Antibody variants against the nitrite reductase small subunit from Alteromonadales

The target is the small subunit of nitrite reductase (NAD(P)H) from Alteromonadales, and the binder is an antibody Fv made of a heavy chain (HC) and a light chain (LC), each numbered sequentially from its first residue.

Target sequence: MSTEQNWTDICHFNDLVDNSGVCALVKEQQVAIFKVLEKGQAHFYAISNWDPIGKANVLYRGLIGSVADKTVIISPLYKQRYCLTSGECLDDEARKVSVYDVRVEGDKVQLAVA

Starting binder, the first reference: VH: EVQLVESGGGLVQPGGSLRLSCSASGFTFSDYDMHWVRQVPGKGLVWISFTFFDGSASAYADSVRGRFIISRDNAKNTLYLEMNNLRGEDTAVYYCAREVDGAFDWGQGTLVTVSS VL: DIQLTQSPDSLAVSLGERATINCKSSQSLYLSERKENALNWYQQRPGQPPRLLIHWASNRASGVPDRFSGSGFGTDFTLTITSLQAEDVAIYYCQQDYMWQFTFGQGTKLEIK

Structure prediction before any mutation:
């Protein structure tokens, strides 16, 4: 049987601000976690906080937007857009950020870090 | 030649609404982030809002958030600012600006006066 | 929020002389990957919209005479106008766009003495 992921409690579901991000430190990794309202429903995304183009831990402070059906985060340093689902940079196909599994279990937001 | 021409300014009562337009020509409008900046007569420049080149994201100064809506129509080469619940402190010349690598190219401005 | 404070608020300088305008930022404007400072200077003549003079702290915009120069790093920036001419009467603004904050200095009014 497959090994189960290690889930870490981050915060209560209601502790996150709509359409914004926070930074969590889990297993020495900075993870940006976003609560995004889409069509009246909350969706949660998690990516590395490290901006590989800007070379700084700033992605949690980015602007949330959309391009076609993709929800993106727009870096505050150089305005490049990262897809919150795939981690791919829409503005530079050679660049990608790590994406983490995030879920709501009960009323807790949980993050899986390998 | 790059041209930005603002229109839609005028006199409006407090609590009223106005919609500003900025017609762009002389460049590929859909390649550039666009901004609104205002200037109270005799005073300094104050940034208001921007929208990304494709309209995928927008940001606002705290003083206008929730009252002003920036938008763009790339098919018509036009930037808009919908201004609602206007107050006396919103009286200013409003400039449309094109961002080029972090700097602004400016239109001529349109005056909005909010007065009883 | 990042604040830009210019000094002086106004300045009177004789024709042909040097004018110096300072801009101080409450936070560093240095972008390490680009190796540039996110600070611009604009000139606004009476009754006109602003015009870009200096880009990235020190780069003259196209069509700007070489008597205008910019310098500085991090939090401290200077606009220098040598050989002052009558058409240089204007208000000068510094501006920054670091971290989604698009703010202007309060302006410096330059007059002929």
């Amino acid at each position: 049987m497959s090994t189960e992921q290690n889930w870490t409690d981050i915060c209560h579901f209601n502790d996150l601000v709509d359409n914004s991000g926070v930074c969590a430190l889990v297993k020495e990794q900075q993870v940006a976690i976003f609560k995004v309202l889409e069509k009246g429903q909350a969706h949660f995304y998690a990516i590395s906080n490290w901006d590989p183009i800007g070379k700084a831990n700033v992605l949690y402070r980015g602007l949330i937007g959309s391009v076609a059906d993709k929800t993106v985060i727009i870096s505050p340093l150089y305005k490049q857009r990262y897809c919150l689902t795939s981690g791919e940079c829409l503005d530079d196909e050679a660049r990608k950020v790590s994406v983490y599994d995030v879920r709501v279990e009960g009323d807790k937001v949980q993050l899986a870090v390998a | 030649e790059v041209q930005l021409v603002e229109s839609g300014g005028g006199l409006v009562q407090p609590g009223g609404s106005l919609r500003l337009s900025c017609s762009a020509s002389g460049f590929t409008f859909s390649d550039y982030d666009m901004h609104w900046v205002r200037q109270v007569p005799g005073k300094g420049l104050v940034w208001i809002s921007f929208t990304f080149f494709d309209g995928s994201a927008s940001a606002y100064a705290d003083s206008v958030r929730g009252r002003f809506i920036i938008s763009r129509d790339n098919a018509k080469n036009t930037l808009y600012l919908e201004m609602n619940n206007l107050r006396g402190e919103d009286t200013a010349v409003y400039y449309c600006a094109r961002e080029v690598d972090g700097a602004f190219d400016w239109g001529q401005g349109t005056l909005v006066t909010v007065s009883s | 929020d990042i604040q830009l404070t210019q000094s002086p608020d106004s300045l009177a300088v004789s024709l042909g002389e040097r004018a110096t305008i300072n801009c101080k930022s409450s936070q560093s404007l240095y972008l390490s990957e680009r190796k540039e400072n996110a600070l611009n200077w604009y000139q606004q003549r009476p009754g006109q919209p602003p015009r870009l003079l200096i880009h990235w702290a020190s780069n003259r915009a196209s069509g700007v005479p070489d008597r205008f120069s910019g310098s500085g790093f991090g939090t401290d920036f200077t606009l220098t106008i040598t050989s002052l001419q009558a058409e240089d009467v204007a208000i000068y603004y510094c501006q920054q766009d670091y971290m989604w904050q698009f703010t202007f200095g309060q302006g410096t009014k330059l007059e002929i003495k």

All structures and binding effects described here are computed predictions; none has been measured.

The first variant carries one mutation, LC E33I, in CDR-L1. It is predicted to be harmful, so the starting binder remains the reference. In the reference, E33 lies against K55 and Y78 of the target. The model places I33 in no reliable position, so those contacts cannot be counted on. A likely reason is polarity: isoleucine offers only a greasy surface where glutamate had a polar end.

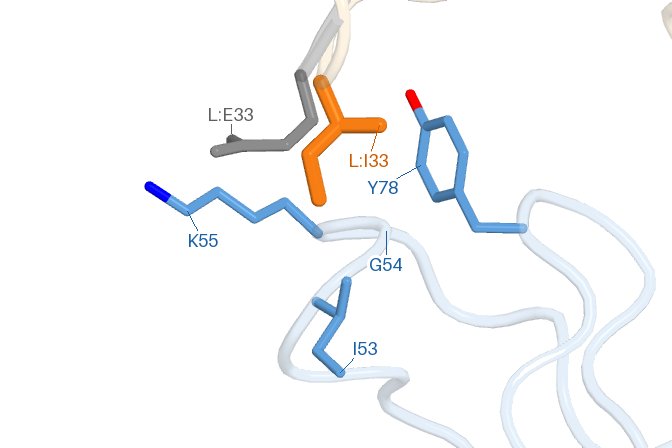
LC E33I, with the old side chain in gray, the new one in orange and target residues I53, G54, K55 and Y78 in blue, laid onto the earlier design's pose. Here and below, any dashes link polar atoms that lie close in one sampled model; the text goes by what most predictions agree on, which may be fewer bonds.

The next variant changes two other CDR-L1 residues together, LC L31I/R34L. Predicted binding is weaker, and the reference does not change. L31 rests on target Y78, while R34 touches the same tyrosine and also forms a hydrogen bond to it through its own backbone. Neither replacement is placed with confidence. Leucine lacks arginine's charge and polar groups, which may contribute, but the two mutations were made together and their effects cannot be separated.

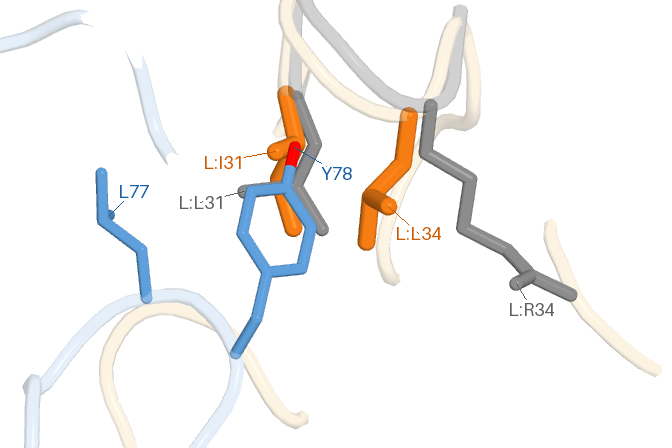
LC R34L and L31I beside target residues L77 and Y78, laid onto the earlier design's pose.

LC E33Q/A38K returns to position 33 and adds a lysine further along CDR-L1. This variant is more likely to bind, by the model, and becomes the new reference. Q33 now sits against target A56 and L77 instead of K55 and Y78. Neighbouring contacts change too: LC L31 moves onto L77, the LC R34 side chain hydrogen-bonds to the backbone of L77, and HC A57 reaches L63, while LC M99 gives up L77. Position 38 has no steady target contact before or after. Glutamine stays polar without a charge, which may suit this mostly apolar spot, though the pair alone cannot show which mutation helps.

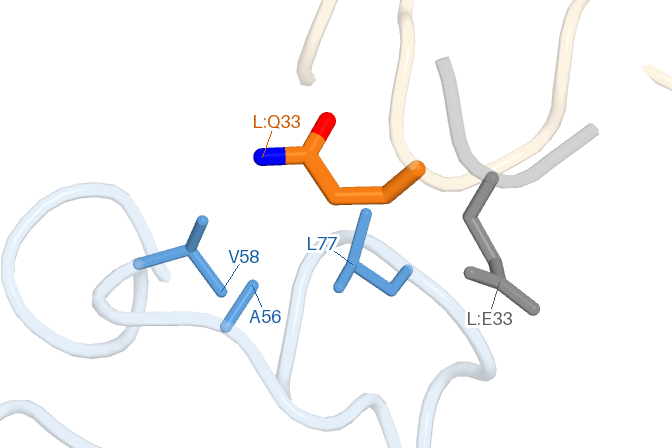
LC E33Q beside target residues A56, V58 and L77, with the old binder laid onto the new pose.

LC Q33E puts glutamate back while leaving K38 in place, so it tests position 33 by itself. The predicted effect is negative, and the reference keeps Q33. E33 still touches target L77 but loses A56, and the whole pose shifts. HC S56 gives up its backbone pairing with target S66 and hydrogen-bonds to R81 instead; HC A57 leaves L63 for R81; HC F52 gains R81; LC M99 loses V58. With K38 present, then, the model prefers glutamine to glutamate, perhaps because a negative charge is less at home beside L77 than a neutral polar group.

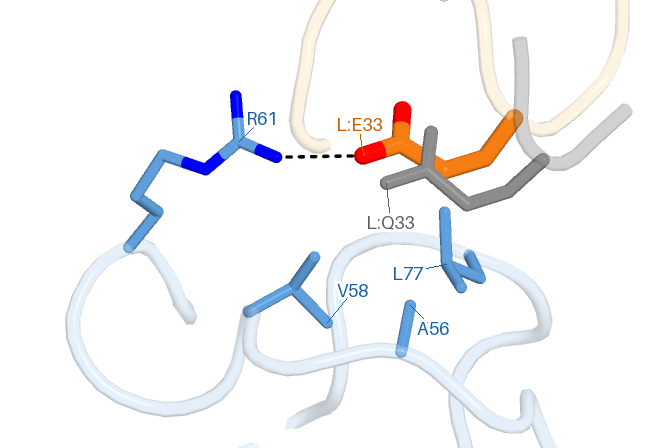
LC Q33E beside target residues A56, V58, R61 and L77.

LC Q33Y tries an aromatic residue at the same position. It is predicted to be very harmful, and the reference stands. Q33 touches target A56 and L77, whereas the model finds no dependable placement for Y33. Tyrosine is much larger than glutamine, and its bulk may be more than this site can take.

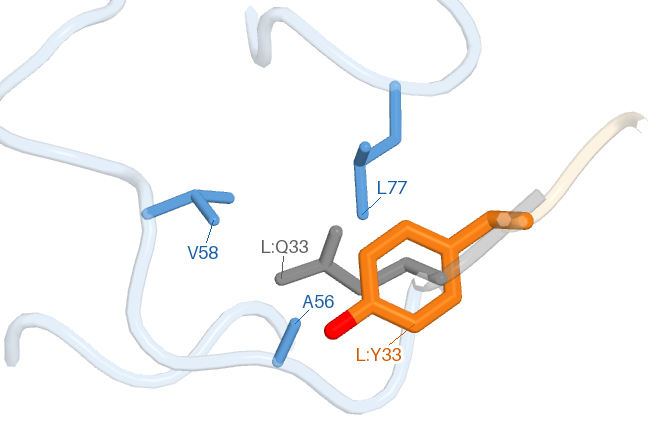
LC Q33Y beside target residues A56, V58 and L77.

HC D33E/LC Y98F pairs a mutation in CDR-H1 with one in CDR-L3. The modelled interaction gets stronger, and this variant becomes the reference. D33 forms a salt bridge with target K79; E33 keeps that salt bridge and also lies along the lysine. The longer side chain may explain the extra contact. At LC 98, both tyrosine and phenylalanine make only a marginal approach to target R61. The contacts therefore point towards HC E33, but the two mutations were not tested apart.

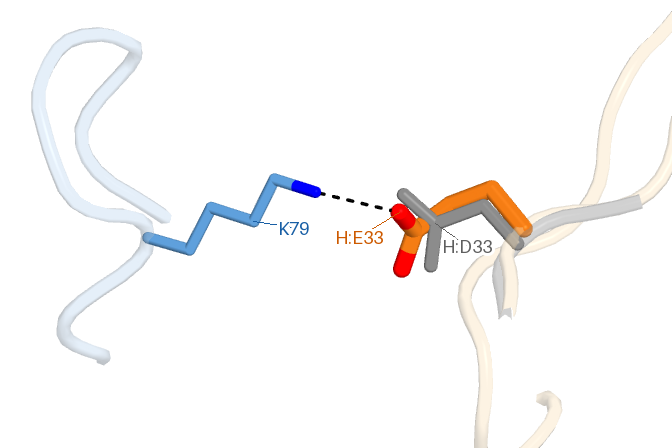
HC D33E beside target residue K79.

HC S56Y/LC F98Y enlarges a CDR-H2 serine and restores the tyrosine in CDR-L3. Predicted binding is weaker, and the reference is kept. S56 pairs backbone to backbone with target S66. Y56 loses that pairing, lying instead on V67 and L90 with a backbone hydrogen bond to R81. Y98 does gain a hydrogen bond to R61. The pose shifts: HC S58 takes over the pairing with S66, HC A59 replaces A57 on L63, LC M99 leaves V58, and LC W100 leaves G62 but hydrogen-bonds to the backbone of P76. The size of tyrosine at HC 56 may be what disturbs this arrangement, although the change at LC 98 could also play a part.

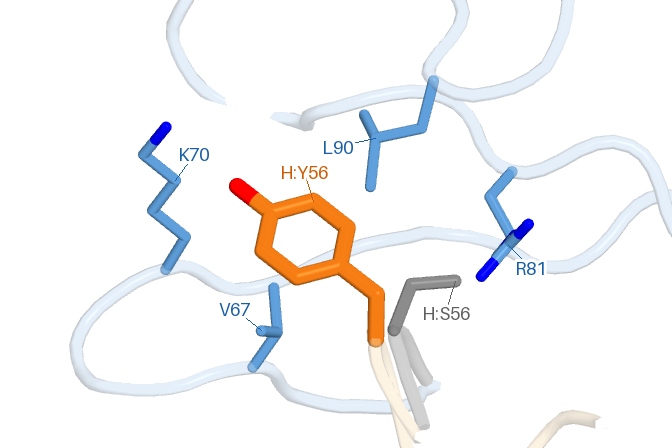
HC S56Y beside target residues V67, K70, R81 and L90, with the old binder laid onto the new pose.

HC F52S/LC W100T replaces an aromatic residue in CDR-H2 and another in CDR-L3 with small polar ones. This variant is far less likely to bind, by the model, and the reference is unchanged. F52 covers target I74 and K79. W100 covers G62, L63, P76 and K79, and its side chain hydrogen-bonds to the backbone of I74. Neither S52 nor T100 is placed reliably. Serine and threonine are probably too small to replace that aromatic surface, but the loss cannot be divided between the two positions.

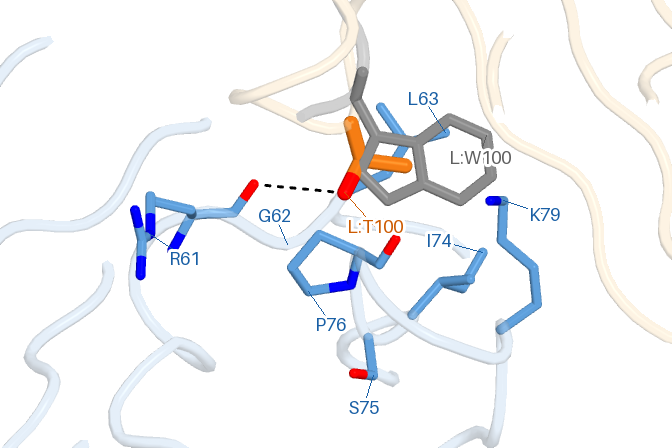
LC W100T beside target residues R61, G62, L63, I74, S75, P76 and K79.

HC A57P/LC L31S alters CDR-H2 and CDR-L1. The predicted effect is strongly negative, so the reference stays. A57 touches target L63 and L31 touches L77, both apolar contacts, and neither new residue has a trustworthy position. Proline is larger than alanine and serine smaller than leucine, so a poorer fit is plausible at either site; which one matters more is unknown.

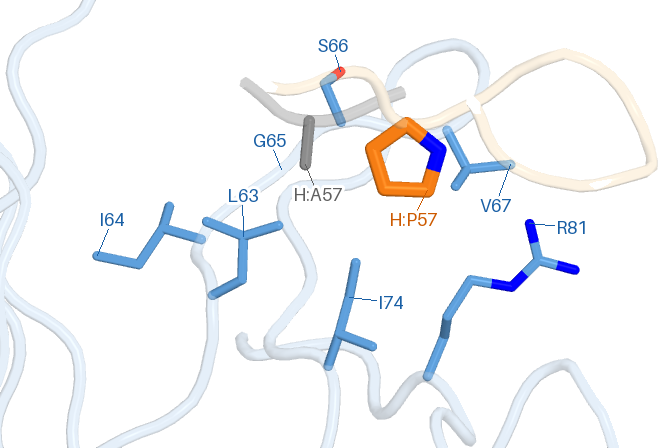
HC A57P beside target residues L63, I64, G65, S66, V67, I74 and R81.

LC Q33K/W100F changes both ends of the light chain's contact surface. It is predicted to be harmful, and the reference holds. K33 keeps target A56, loses L77 and gains a side-chain hydrogen bond to the backbone of K55. F100 still covers L63, P76 and K79 and adds I74 and S75, but loses G62 and the hydrogen bond to the backbone of I74. Phenylalanine has no polar group with which to make that bond, a possible reason for the weaker prediction, though K33 may contribute.

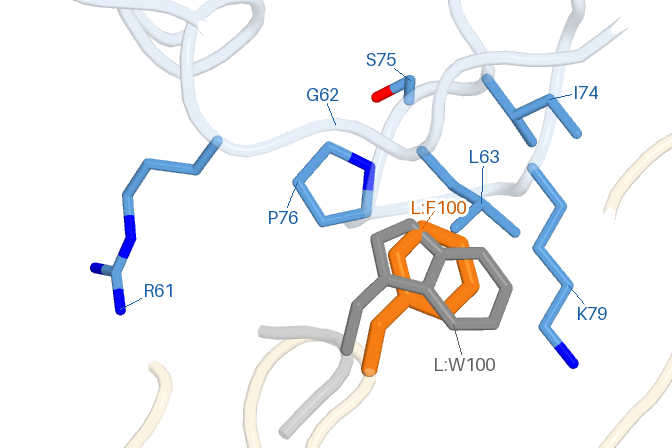
LC W100F beside target residues R61, G62, L63, I74, S75, P76 and K79.

HC S56T/LC Q33K keeps the lysine but joins it to a modest enlargement in CDR-H2. Predicted binding is about the same, and the reference is retained. T56 preserves the backbone pairing with target S66 and adds contact with V67. K33 again touches A56 and hydrogen-bonds to the backbone of K55, without L77. Both mutations may be harmless, or a small gain at one may hide a small loss at the other.

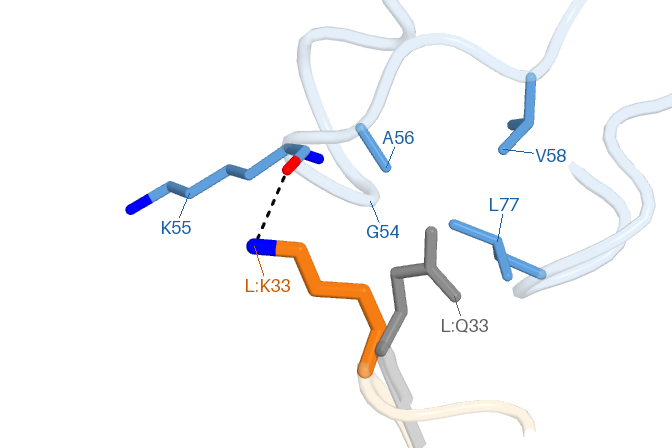
LC Q33K beside target residues G54, K55, A56, V58 and L77.

HC A57V/S58D places two mutations side by side in CDR-H2. The variant is predicted to be very harmful, and the reference does not move. The contacts do not explain this well: V57 keeps A57's hold on target L63 and even adds I74. S58 only grazes L63, and D58 has no steady contact. A negative charge introduced near apolar L63 could be a cause, but the extra bulk of valine cannot be excluded.

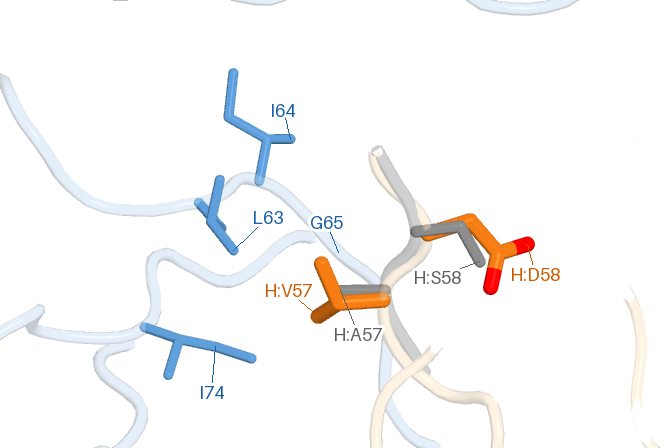
HC A57V and S58D beside target residues L63, I64, G65 and I74.

HC F52L tests the CDR-H2 phenylalanine on its own. The modelled interaction gets weaker, and the reference keeps F52. L52 holds on to target I74 but loses K79, while LC W100 gains contact with I74. Leucine is apolar but not aromatic, so the missing ring probably matters beside the lysine.

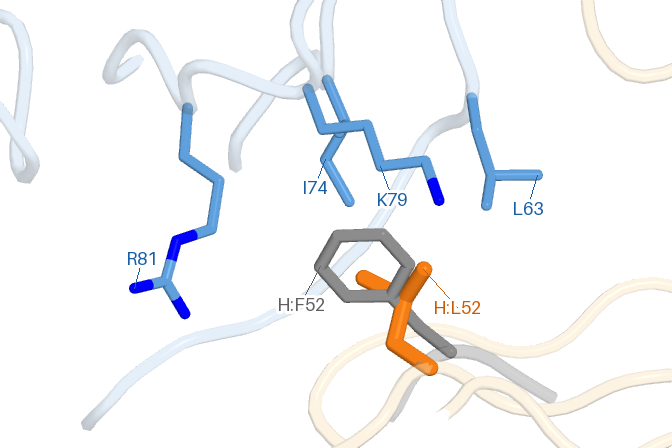
HC F52L beside target residues L63, I74, K79 and R81.

HC E33G/S56R removes the acidic side chain from CDR-H1 and puts a large basic one in CDR-H2. Predicted binding is much weaker, and the reference remains. G33 has no steady contact, so the salt bridge with target K79 is gone. R56 preserves the backbone pairing with S66 and lies against the same residue. The lost negative charge opposite K79 is a likely contributor, but the arginine may add to the harm.

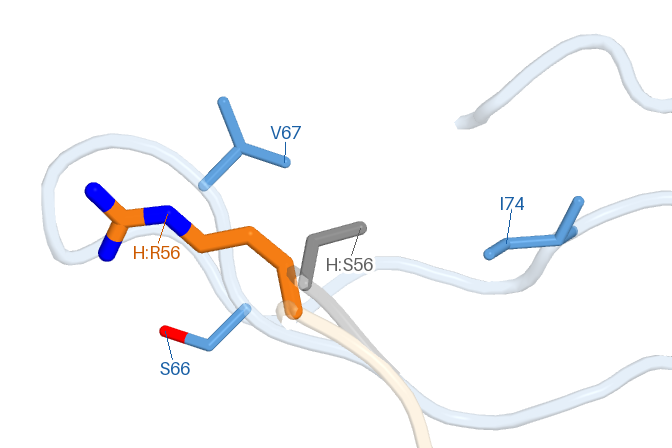
HC S56R beside target residues S66, V67 and I74.

HC F53Y adds a hydroxyl to an aromatic residue in CDR-H2. The mutation is predicted to be helpful, and the variant becomes the reference. F53 has no steady target contact; Y53 comes just within reach of R81 and D91. Its added polarity may suit these charged neighbours, though such light contact explains the gain only in part.

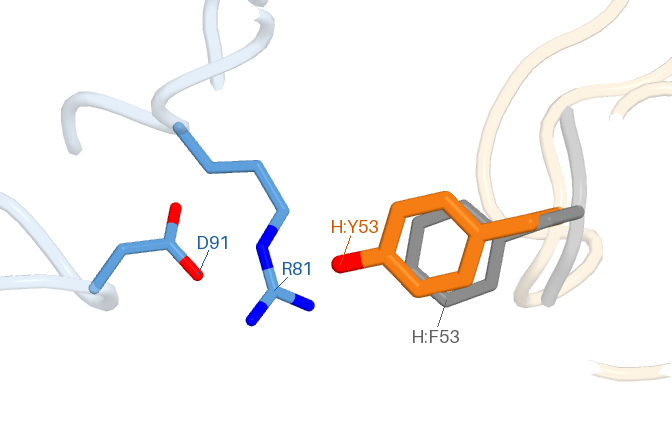
HC F53Y beside target residues R81 and D91.

This variant is the best of the series, and its predicted binding is far stronger than that of the starting binder. It carries HC D33E and F53Y with LC E33Q, A38K and Y98F.

Final binder: VH: EVQLVESGGGLVQPGGSLRLSCSASGFTFSDYEMHWVRQVPGKGLVWISFTFYDGSASAYADSVRGRFIISRDNAKNTLYLEMNNLRGEDTAVYYCAREVDGAFDWGQGTLVTVSS VL: DIQLTQSPDSLAVSLGERATINCKSSQSLYLSQRKENKLNWYQQRPGQPPRLLIHWASNRASGVPDRFSGSGFGTDFTLTITSLQAEDVAIYYCQQDFMWQFTFGQGTKLEIK

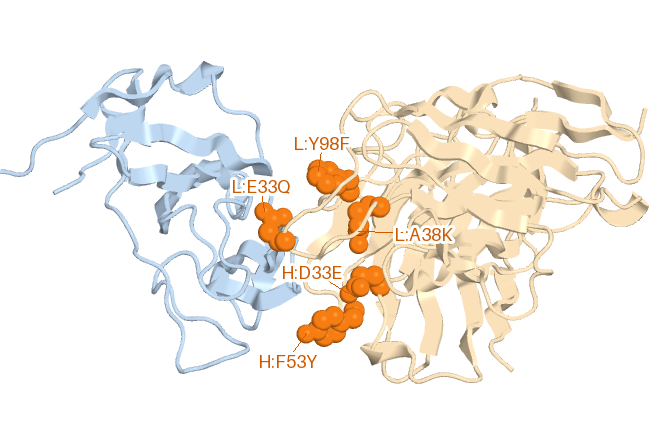
The whole final complex, with the target in pale blue, the binder in pale orange and the side chains that differ from the start as orange spheres.

Taken together, the predictions favor a binder that covers the target's apolar patch, around L63, I74, P76 and L77, while answering the positive charges of K79 and R81. HC 52 calls for an aromatic residue: leucine alone weakens the prediction. LC W100 appears to do similar work, with a hydrogen bond besides, though it was only changed alongside other residues. HC 33 favors an acid, with glutamate probably better than aspartate. HC D54 forms a salt bridge with R81, and HC F50 and LC M99 cover apolar residues, but these three were never varied.

HC 56 seems to need a residue small enough to keep its backbone pairing with S66; serine and threonine both do, while tyrosine loses it. HC A57, on L63, is best left small until its changes are tested alone. At HC 53, tyrosine is favored over phenylalanine.

At LC 33, glutamine is the safest choice. Glutamate and tyrosine are each worse in direct comparison, isoleucine did not improve on the original glutamate, and lysine may be tolerated. LC L31 and R34 are best kept, though their separate roles are unresolved, as are those of LC K38 and F98. Above all, the predictions advise against removing the aromatic cover or the acid facing K79, and against forcing bulk into LC 33.